The target is a polymerase beta nucleotidyltransferase domain-containing protein.

Target sequence: MDERLKRAVLAALRGIIPCVRGILVYGSLVKGYADERSDIDICVIKKEGIKSRDLYERILEVSADEKYDIVEFNEMPWYLKGAVLEKKEVIYAEDEDELDFWLYKQLKIWSDLRRRQRVASAADLISRLRRGRLDKLRGGRLDKLRGGGRLDKGLDKKGG

Starting minibinder: SNLTPEEQAELDELREVVAEFAPELTEEGFEEVIDALEDILYEEGEVTGDQLMNAIYNALARQ

Co-folded model of the target and the binder:
């Protein structure tokens, strides 16, 4: 990432910095597939002790620019967390060594779970839980198959 | 709260599968997973595998 662009991004995010321990850039900008019209994909990592509402309010103030797509790491969807952990650029760290170690640990946890996911068969139990909850929420209506099985079939356990 | 016997049995089966999948979860971690899944079911009516994985990841990362 160009140093001028990095400084411009950090200036725009000044109001967020007191609430976060790190700011990452990911997506097309890090992959080298961005033009000047592309949104800048930003992941922030909230400090412990900061209320999520306080960070969110600061994000909304910056997001009025519409140039920055800002998401807090814990709020990211599962697959996007993995993508960020595998390919990102750190543009701000409260403590560089601590953030680098924390990011490394997150990648290890995510990768271990990803490997288990490939051999796990949780889809049946998720479907059962969903039917039980749906019945309770919808006055006891039975859940019926909806266009076949779950898309999680690739998560079935391998034999032994 | 007051779950039916069927709902309790389904929760117990989920608890066993999650514990087998992520044995390092504490009881508090498992309760966090369940709370997250309940919120998703209330709002969306179903839980995907990615949402389950995200809930488990978030609980482990807090431990």
């Amino acid at each position: 990432m160009d140093e001028r662009l990095k400084r411009a991004v950090l200036a725009a995010l000044r109001g967020i910095i007191p609430c976060v321990r790190g700011i990452l850039v990911y997506g097309s900008l890090v992959k080298g597939y961005a033009d000047e019209r592309s949104d800048i994909d930003i992941c922030v990592i909230k400090k412990e002790g900061i209320k999520s509402r306080d960070l969110y309010e600061r994000i909304l103030e910056v997001s009025a620019d519409e140039k920055y797509d800002i998401v807090e790491f814990n709020e990211m969807p599962w697959y996007l967390k993995g993508a960020v952990l595998e390919k990102k650029e750190v543009i701000y760290a409260e403590d560089e060594d601590e953030l680098d170690f924390w990011l490394y640990k997150q990648l290890k946890i995510w990768s271990d779970l990803r490997r288990r996911q490939r051999v796990a068969s949780a889809a049946d139990l998720i479907s059962r839980l969903r039917r039980g909850r749906l019945d309770k929420l919808r006055g006891g209506r039975l859940d019926k198959l909806r266009g076949g099985g779950r898309l999680d079939k690739g998560l079935d356990k391998k034999g032994g | 709260s007051n779950l039916t016997p069927e709902e309790q049995a389904e929760l117990d089966e989920l608890r066993e599968v999650v514990a087998e999948f992520a044995p390092e979860l504490t009881e508090e971690g498992f309760e966090e997973v369940i709370d997250a899944l309940e919120d998703i079911l209330y709002e969306e009516g179903e839980v995907t595998g990615d949402q389950l994985m995200n809930a488990i990841y978030n609980a482990l990362a807090r431990q």

Every structure and binding outcome here is computed rather than measured.

The first mutant is M53L, in the binder's third helix, where Met53 rests against the target's Trp78, Leu113 and Gln117. When M53L is introduced, the predicted complex is weaker. No reliable pose emerges, but branched leucine may fit this spot less well than flexible methionine.

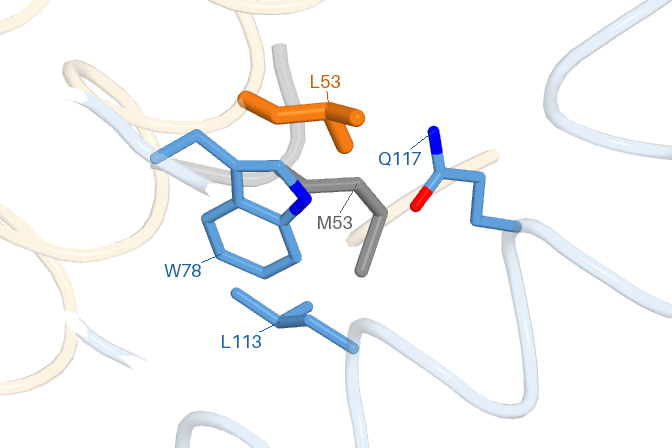
M53L beside target Trp78, Leu113 and Gln117, with the old side chain gray, the new one orange and target residues blue. The close-ups each come from a single predicted structure, whose polar contacts are dashed; the text follows the consensus of the predictions, so the two can differ.

E10D and E13F both alter the first helix. Glu10 has no steady partner, while Glu13 forms a salt bridge with the target's Arg128. Computationally, this mutant binds less well than the starting design. Its placement is uncertain. Losing the bridge could matter, though the two replacements cannot be judged separately.

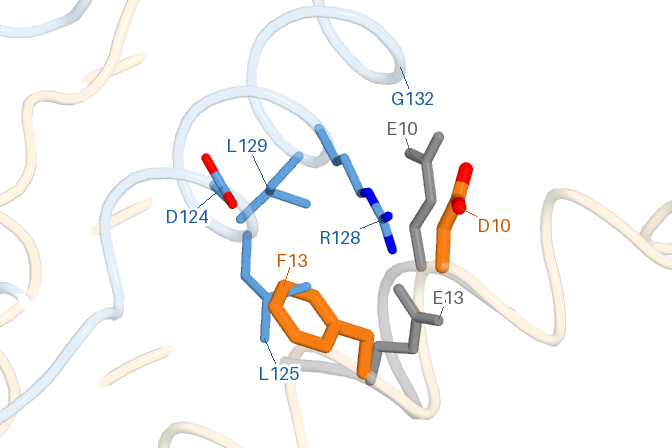
E10D and E13F overlaid on the earlier pose, near target Leu125, Arg128 and Leu129.

E13D shortens that same bridging glutamate, and E38L replaces a second-helix residue with no lasting contact. The pair's predicted effect is to leave binding about as it is, so neither is kept. The binder shifts and loses the bridge, while its Leu38 meets target Leu134 and its Tyr42 meets target Arg138. Gains and losses may cancel.

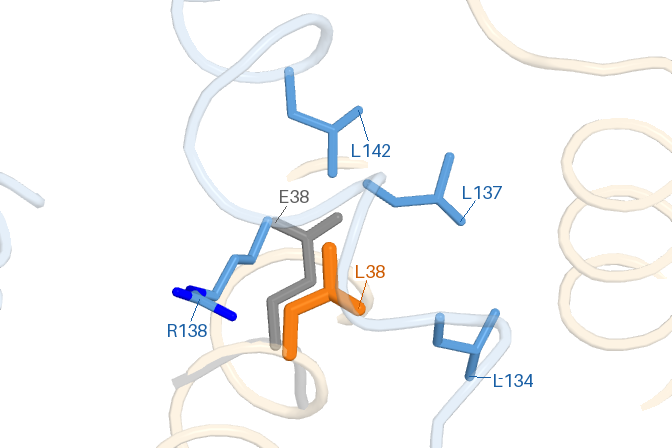
E38L near target Leu134, Leu137 and Arg138, with the old binder overlaid on the new pose.

E7A removes a first-helix charge that has no regular contact with the target. In this binder, E7A sharply reduces predicted binding. The mutant has no dependable pose, and the contacts do not explain the loss.

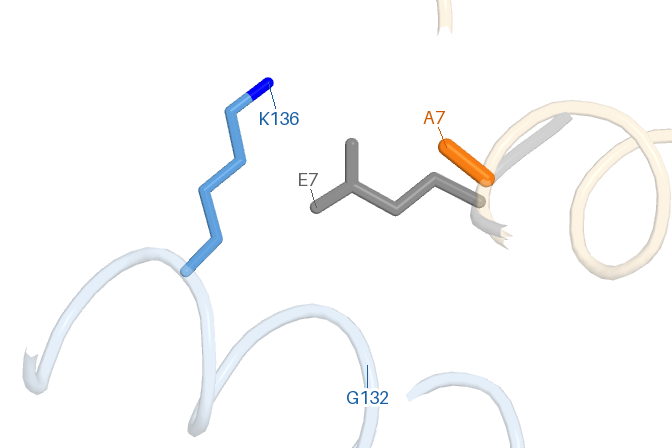
E7A overlaid on the earlier pose, near target Gly132 and Lys136.

E38D shortens the unengaged Glu38, while M53F puts a ring where methionine meets target Trp78, Leu113 and Gln117. With both introduced, the modelled complex is weaker. Its geometry is unresolved. Phenylalanine may be too rigid here, although E38D could contribute.

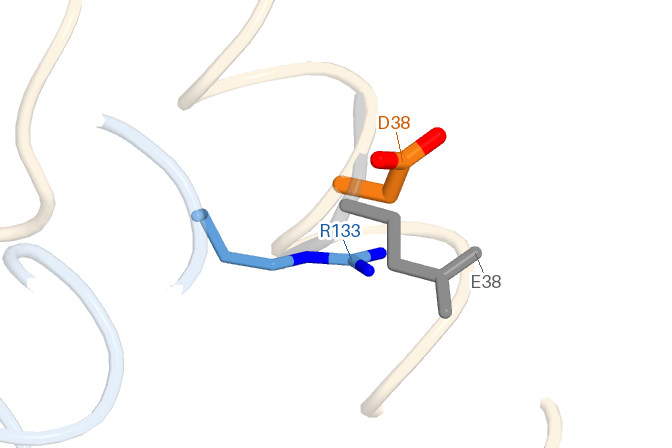
E38D overlaid on the earlier pose, near target Arg133.

Y57F removes a hydroxyl from the third helix. Tyr57 sits among the target's Phe73, Trp78, Lys81, Ile109, Trp110 and Leu113, and hydrogen bonds to its Gln106. Computationally, the mutant binds more favorably than the start, and it becomes the best design so far. In a shifted pose, Phe57 keeps all those neighbors, now simply touching Gln106, and binder Leu60 reaches target Ile109. This largely hydrophobic pocket seems to prefer a plain ring, perhaps because the hydrogen bond does not repay the cost of burying a hydroxyl.

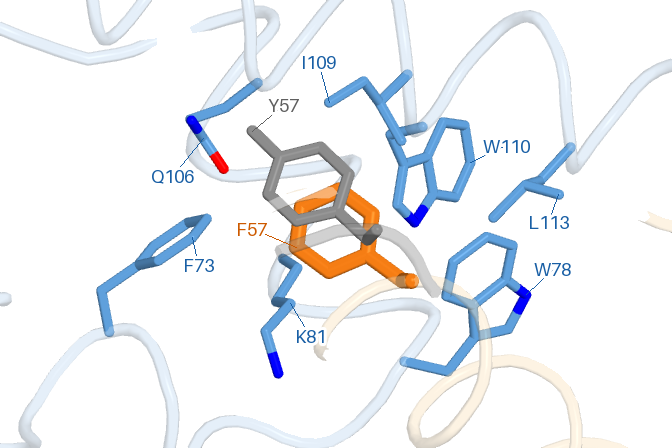
Y57F among target Phe73, Trp78, Gln106, Ile109 and Trp110.

On this new background, L52M and N54L change the third helix. Leu52 touches target Leu125, while Asn54 lies against target Trp78 and hydrogen bonds to the target's Lys81 and Met76 backbone. What the pair does to predicted binding is weaken it greatly. No trustworthy pose results. A leucine side chain cannot make those hydrogen bonds, a plausible cause, though L52M may share the blame.

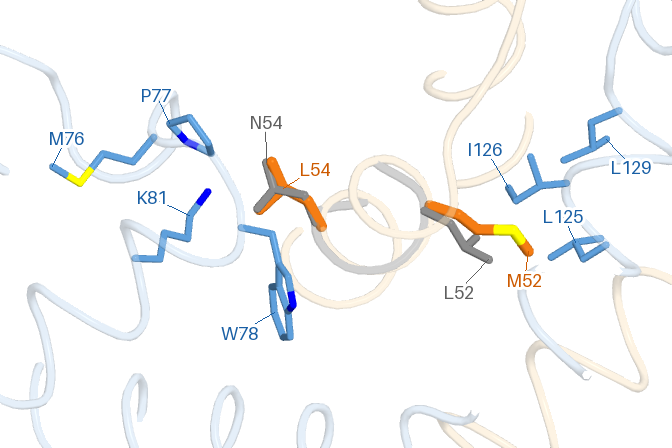
L52M and N54L overlaid on the earlier pose, near target Met76, Trp78, Lys81 and Leu125.

E31F replaces a second-helix glutamate with no steady partner, and M53R changes the methionine lying against target Trp78, Leu113 and Gln117. Together they greatly reduce predicted binding. The binder cannot be placed with confidence. A charge may be poorly tolerated beside tryptophan and leucine, but the role of E31F is unknown.

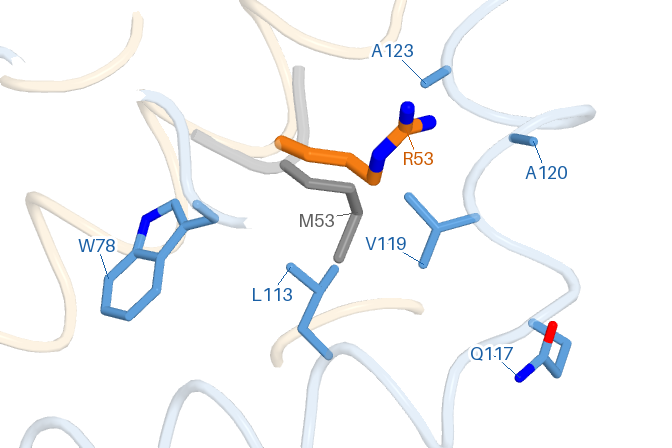
M53R beside target Trp78, Leu113 and Gln117.

P23D sits in the loop after the first helix, where proline just grazes target Arg116. When it is introduced, the predicted complex is weaker. The binder adopts a different pose, with no lasting contact for Asp23. Proline's rigidity may help hold the neighboring binder residues in place.

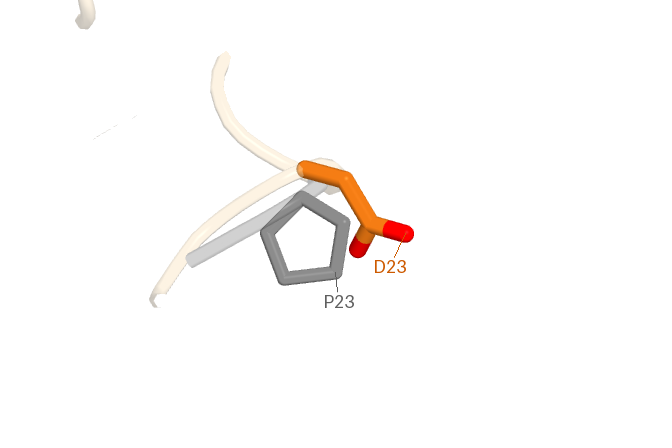
P23D, with the old binder overlaid on the new pose and no target residue close enough to draw.

A61R lengthens a third-helix residue that only brushes target Gln106 and Ile109. Computationally, this mutant binds far less well than the best design so far. It finds no convincing pose, possibly because arginine crowds the edge of the pocket that holds binder Phe57.

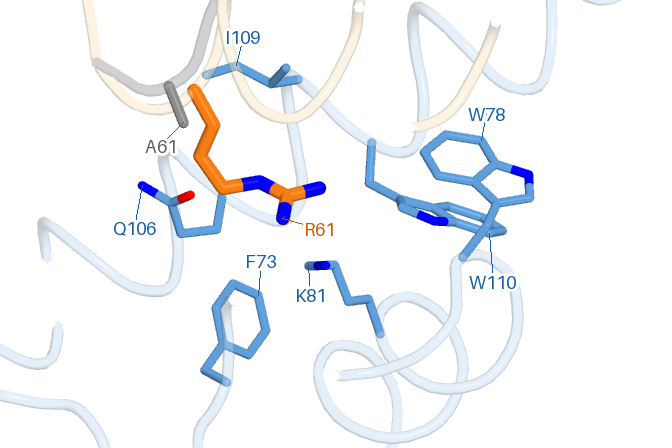
A61R overlaid on the earlier pose, near target Lys81, Gln106, Ile109 and Trp110.

G49E adds a side chain early in the third helix, where glycine scarcely reaches target Ile126. Its predicted effect is to strengthen binding, and it is carried forward with Y57F. Glu49 hydrogen bonds to target Gln117 and lies against both that residue and target Ala123. As the pose adjusts, binder Val17 gains target Leu129 and binder Leu52 leaves target Leu125. Glutamate probably helps by reaching a polar partner that glycine cannot.

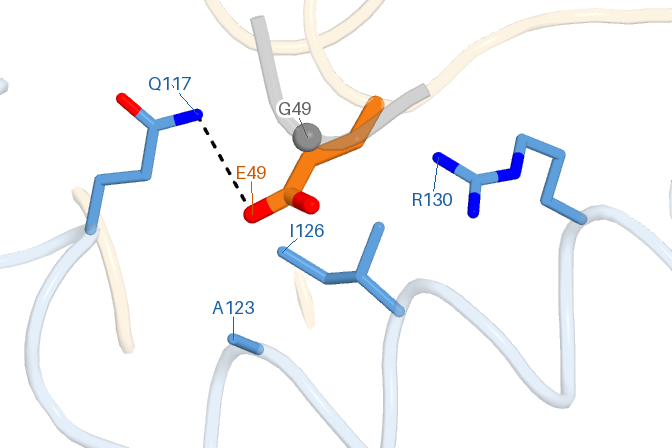
G49E beside target Gln117, Ala123, Ile126 and Arg130.

E10A trims Glu10, which now leans on target Arg133. In this binder, E10A makes little difference to predicted binding and is not kept. Ala10 still touches Arg133, although the pose moves and binder Leu60 loses target Ile109. The negative charge appears dispensable here.

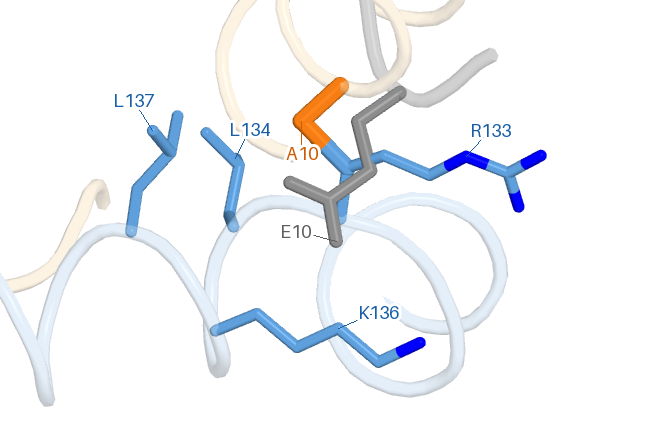
E10A near target Arg133, Leu134, Lys136 and Leu137.

L41A shrinks a second-helix leucine in glancing contact with target Leu134. When it is introduced, the modelled complex is about as tight as before, so leucine stays. After a shift, Ala41 sits against Leu134, binder Leu11 meets target Arg141, and binder Leu52 regains target Leu125. Repositioning may compensate for the smaller side chain.

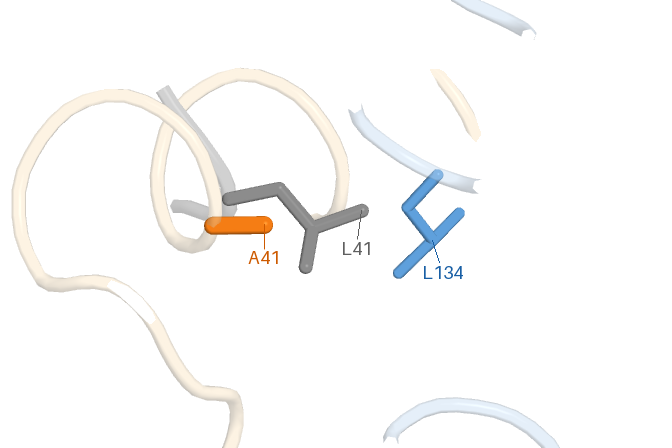
L41A beside target Leu134, with the old binder overlaid on the new pose.

M53S and L60F change two third-helix residues. Met53 contacts target Trp78, Leu113 and Gln117, and Leu60 contacts target Ile109 and Leu113. Computationally, the mutant binds far less favorably than the best design so far. Phe60 keeps the same partners, while Ser53 touches Trp78 and hydrogen bonds to Gln117 but misses Leu113. In the shifted pose, binder Glu49 loses Gln117 and binder Glu10 loses target Arg133. Serine may leave a gap and compete with Glu49, though the bulkier Phe60 could also be responsible.

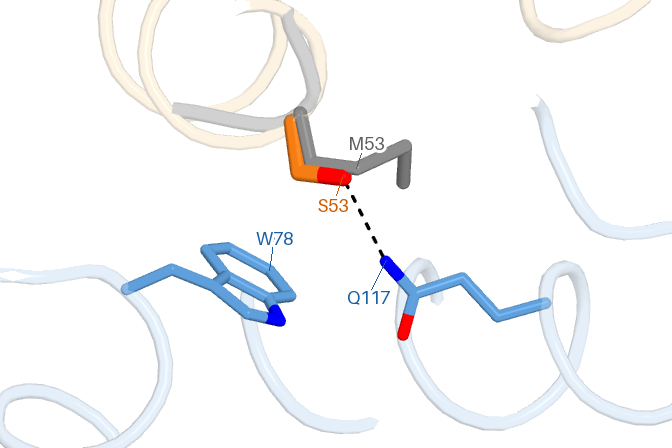
M53S beside target Trp78 and Gln117, with the old binder overlaid on the new pose.

N54V replaces only the asparagine that touches target Trp78 and hydrogen bonds to target Met76 and Lys81. What it does to predicted binding is weaken it severely. There is no reliable pose to inspect, but valine, like leucine earlier, lacks an amide, which suggests that those hydrogen bonds matter.

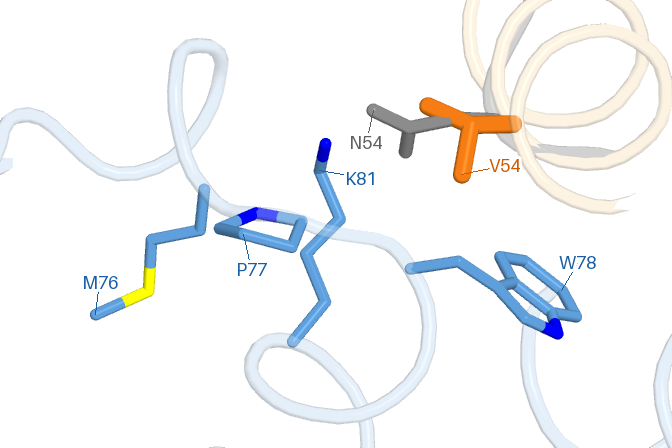
N54V overlaid on the earlier pose, near target Met76, Pro77, Trp78 and Lys81.

E13K reverses the charge of Glu13, now resting on target Leu129, and E24I replaces the loop glutamate that forms a salt bridge with target Arg116. In this binder, the pair reduces predicted binding. Neither new residue holds a contact, and a shift separates binder Glu10 from target Arg133 and binder Leu52 from target Ile126. Giving up two acids probably suits this arginine-rich surface poorly.

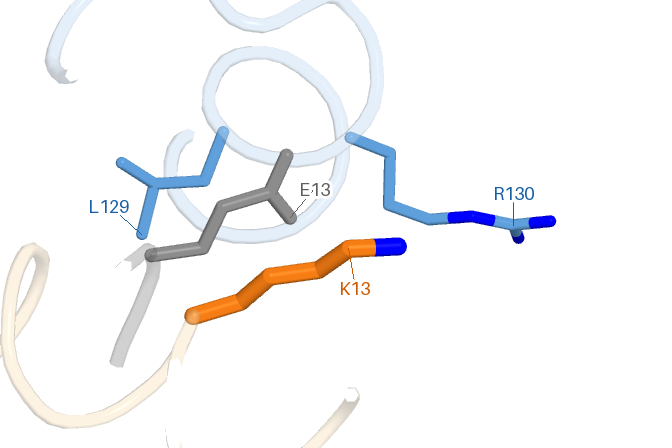
E13K near target Leu129 and Arg130, with the old binder overlaid on the new pose.

D50F puts a ring in the third helix, where aspartate lies against target Trp78 and Tyr79. With it introduced, the predicted complex is much weaker. The pose is uncertain. Despite the aromatic neighbors, this position may need something small or polar.

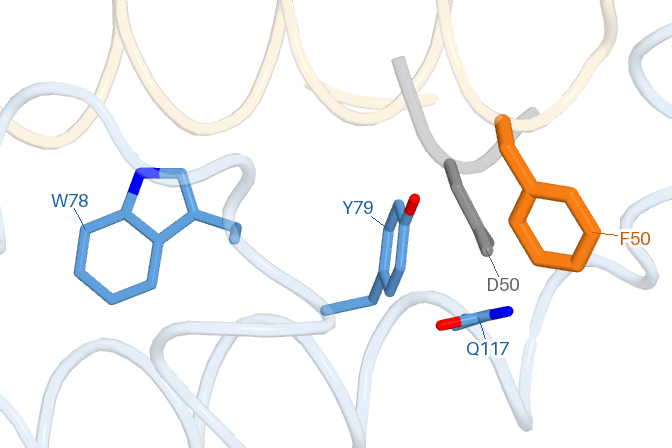
D50F beside target Trp78, Tyr79 and Gln117.

F21Y adds a hydroxyl to the first helix's Phe21, which touches target Arg116, Gln117 and Ala122 and makes a backbone hydrogen bond to Arg116. Computationally, the mutant binds comparably to the best design so far, and it is not kept. The pose moves but all these contacts persist, suggesting that the ring and backbone do the work.

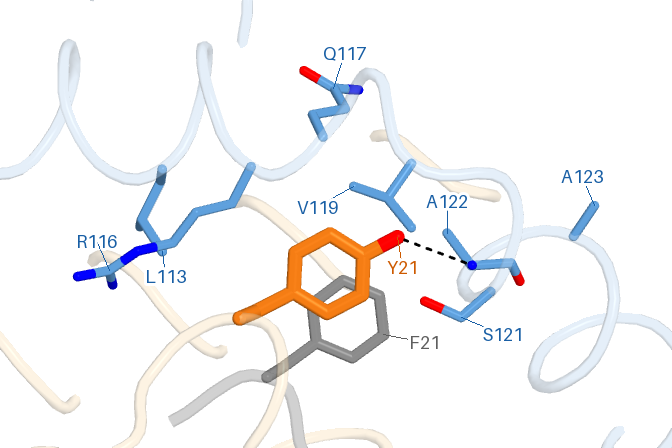
F21Y beside target Arg116, Gln117 and Ala122.

N2Y changes a residue near the binder's N-terminus that skims target Lys144, and E20D shortens a first-helix glutamate with no steady partner. Their predicted effect is to strengthen binding, and both are kept. Tyr2 makes no lasting contact, while Asp20 forms a salt bridge with target Arg128. The pose shifts, parting binder Val17 from target Leu129 and binder Leu52 from target Ile126. The new bridge is a plausible explanation, but neither replacement is tested alone.

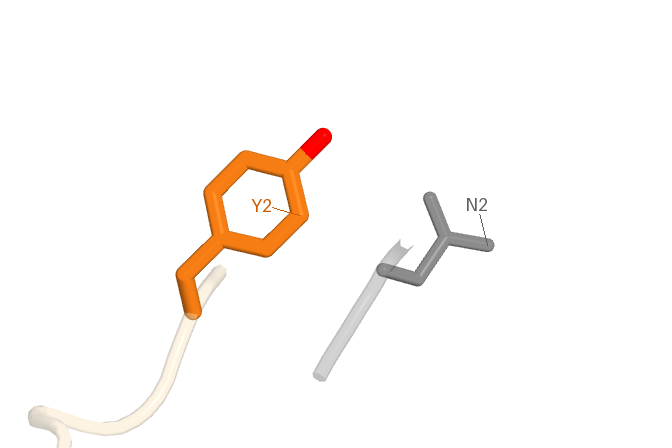
N2Y, with the old binder overlaid on the new pose and no target residue close enough to draw.

The best design overall carries N2Y, E20D, G49E and Y57F. It is predicted to bind far better than the start, with a confidently modelled interface.

Final sequence: SYLTPEEQAELDELREVVADFAPELTEEGFEEVIDALEDILYEEGEVTEDQLMNAIFNALARQ

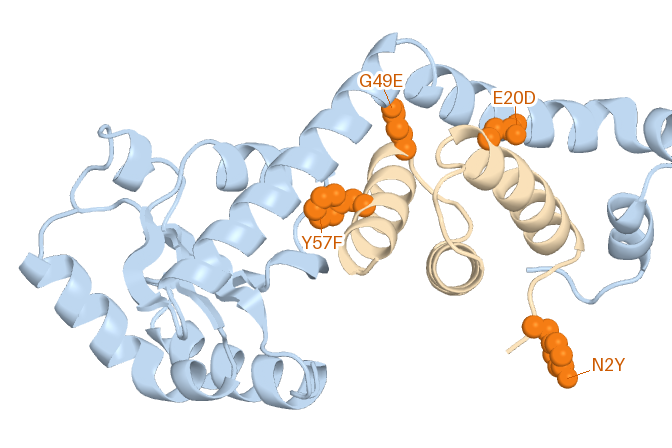
The final complex, with the target pale blue, the binder pale orange and the side chains changed by N2Y, E20D, G49E and Y57F as orange spheres.

Against this target, the predictions favor a binder whose third helix covers the hydrophobic patch around target Trp78, Ile109, Trp110 and Leu113. Binder position 57 does better with phenylalanine than tyrosine, with Ile56 and Leu60 packing alongside it. Position 53 appears to want methionine's flexible, nonpolar chain: every mutant that changes it fares worse, although only leucine is tested alone.

Around that core, the predictions favor specific polar residues. Binder Asn54 hydrogen bonds to the target's Met76 backbone and Lys81, Glu49 reaches target Gln117, and Asp50 sits against target Trp78 and Tyr79. On the first helix and its loop, the favored arrangement has Leu14 and Val17 against target Leu129 and Leu125, phenylalanine or tyrosine at 21, and Asp20 and Glu24 paired with target Arg128 and Arg116.

The predictions argue against hydrophobic replacements for binder Asn54, a bulky ring at 50, arginine at 61 and aspartate in place of Pro23. They also favor keeping binder Glu7, even though its contacts give no reason why.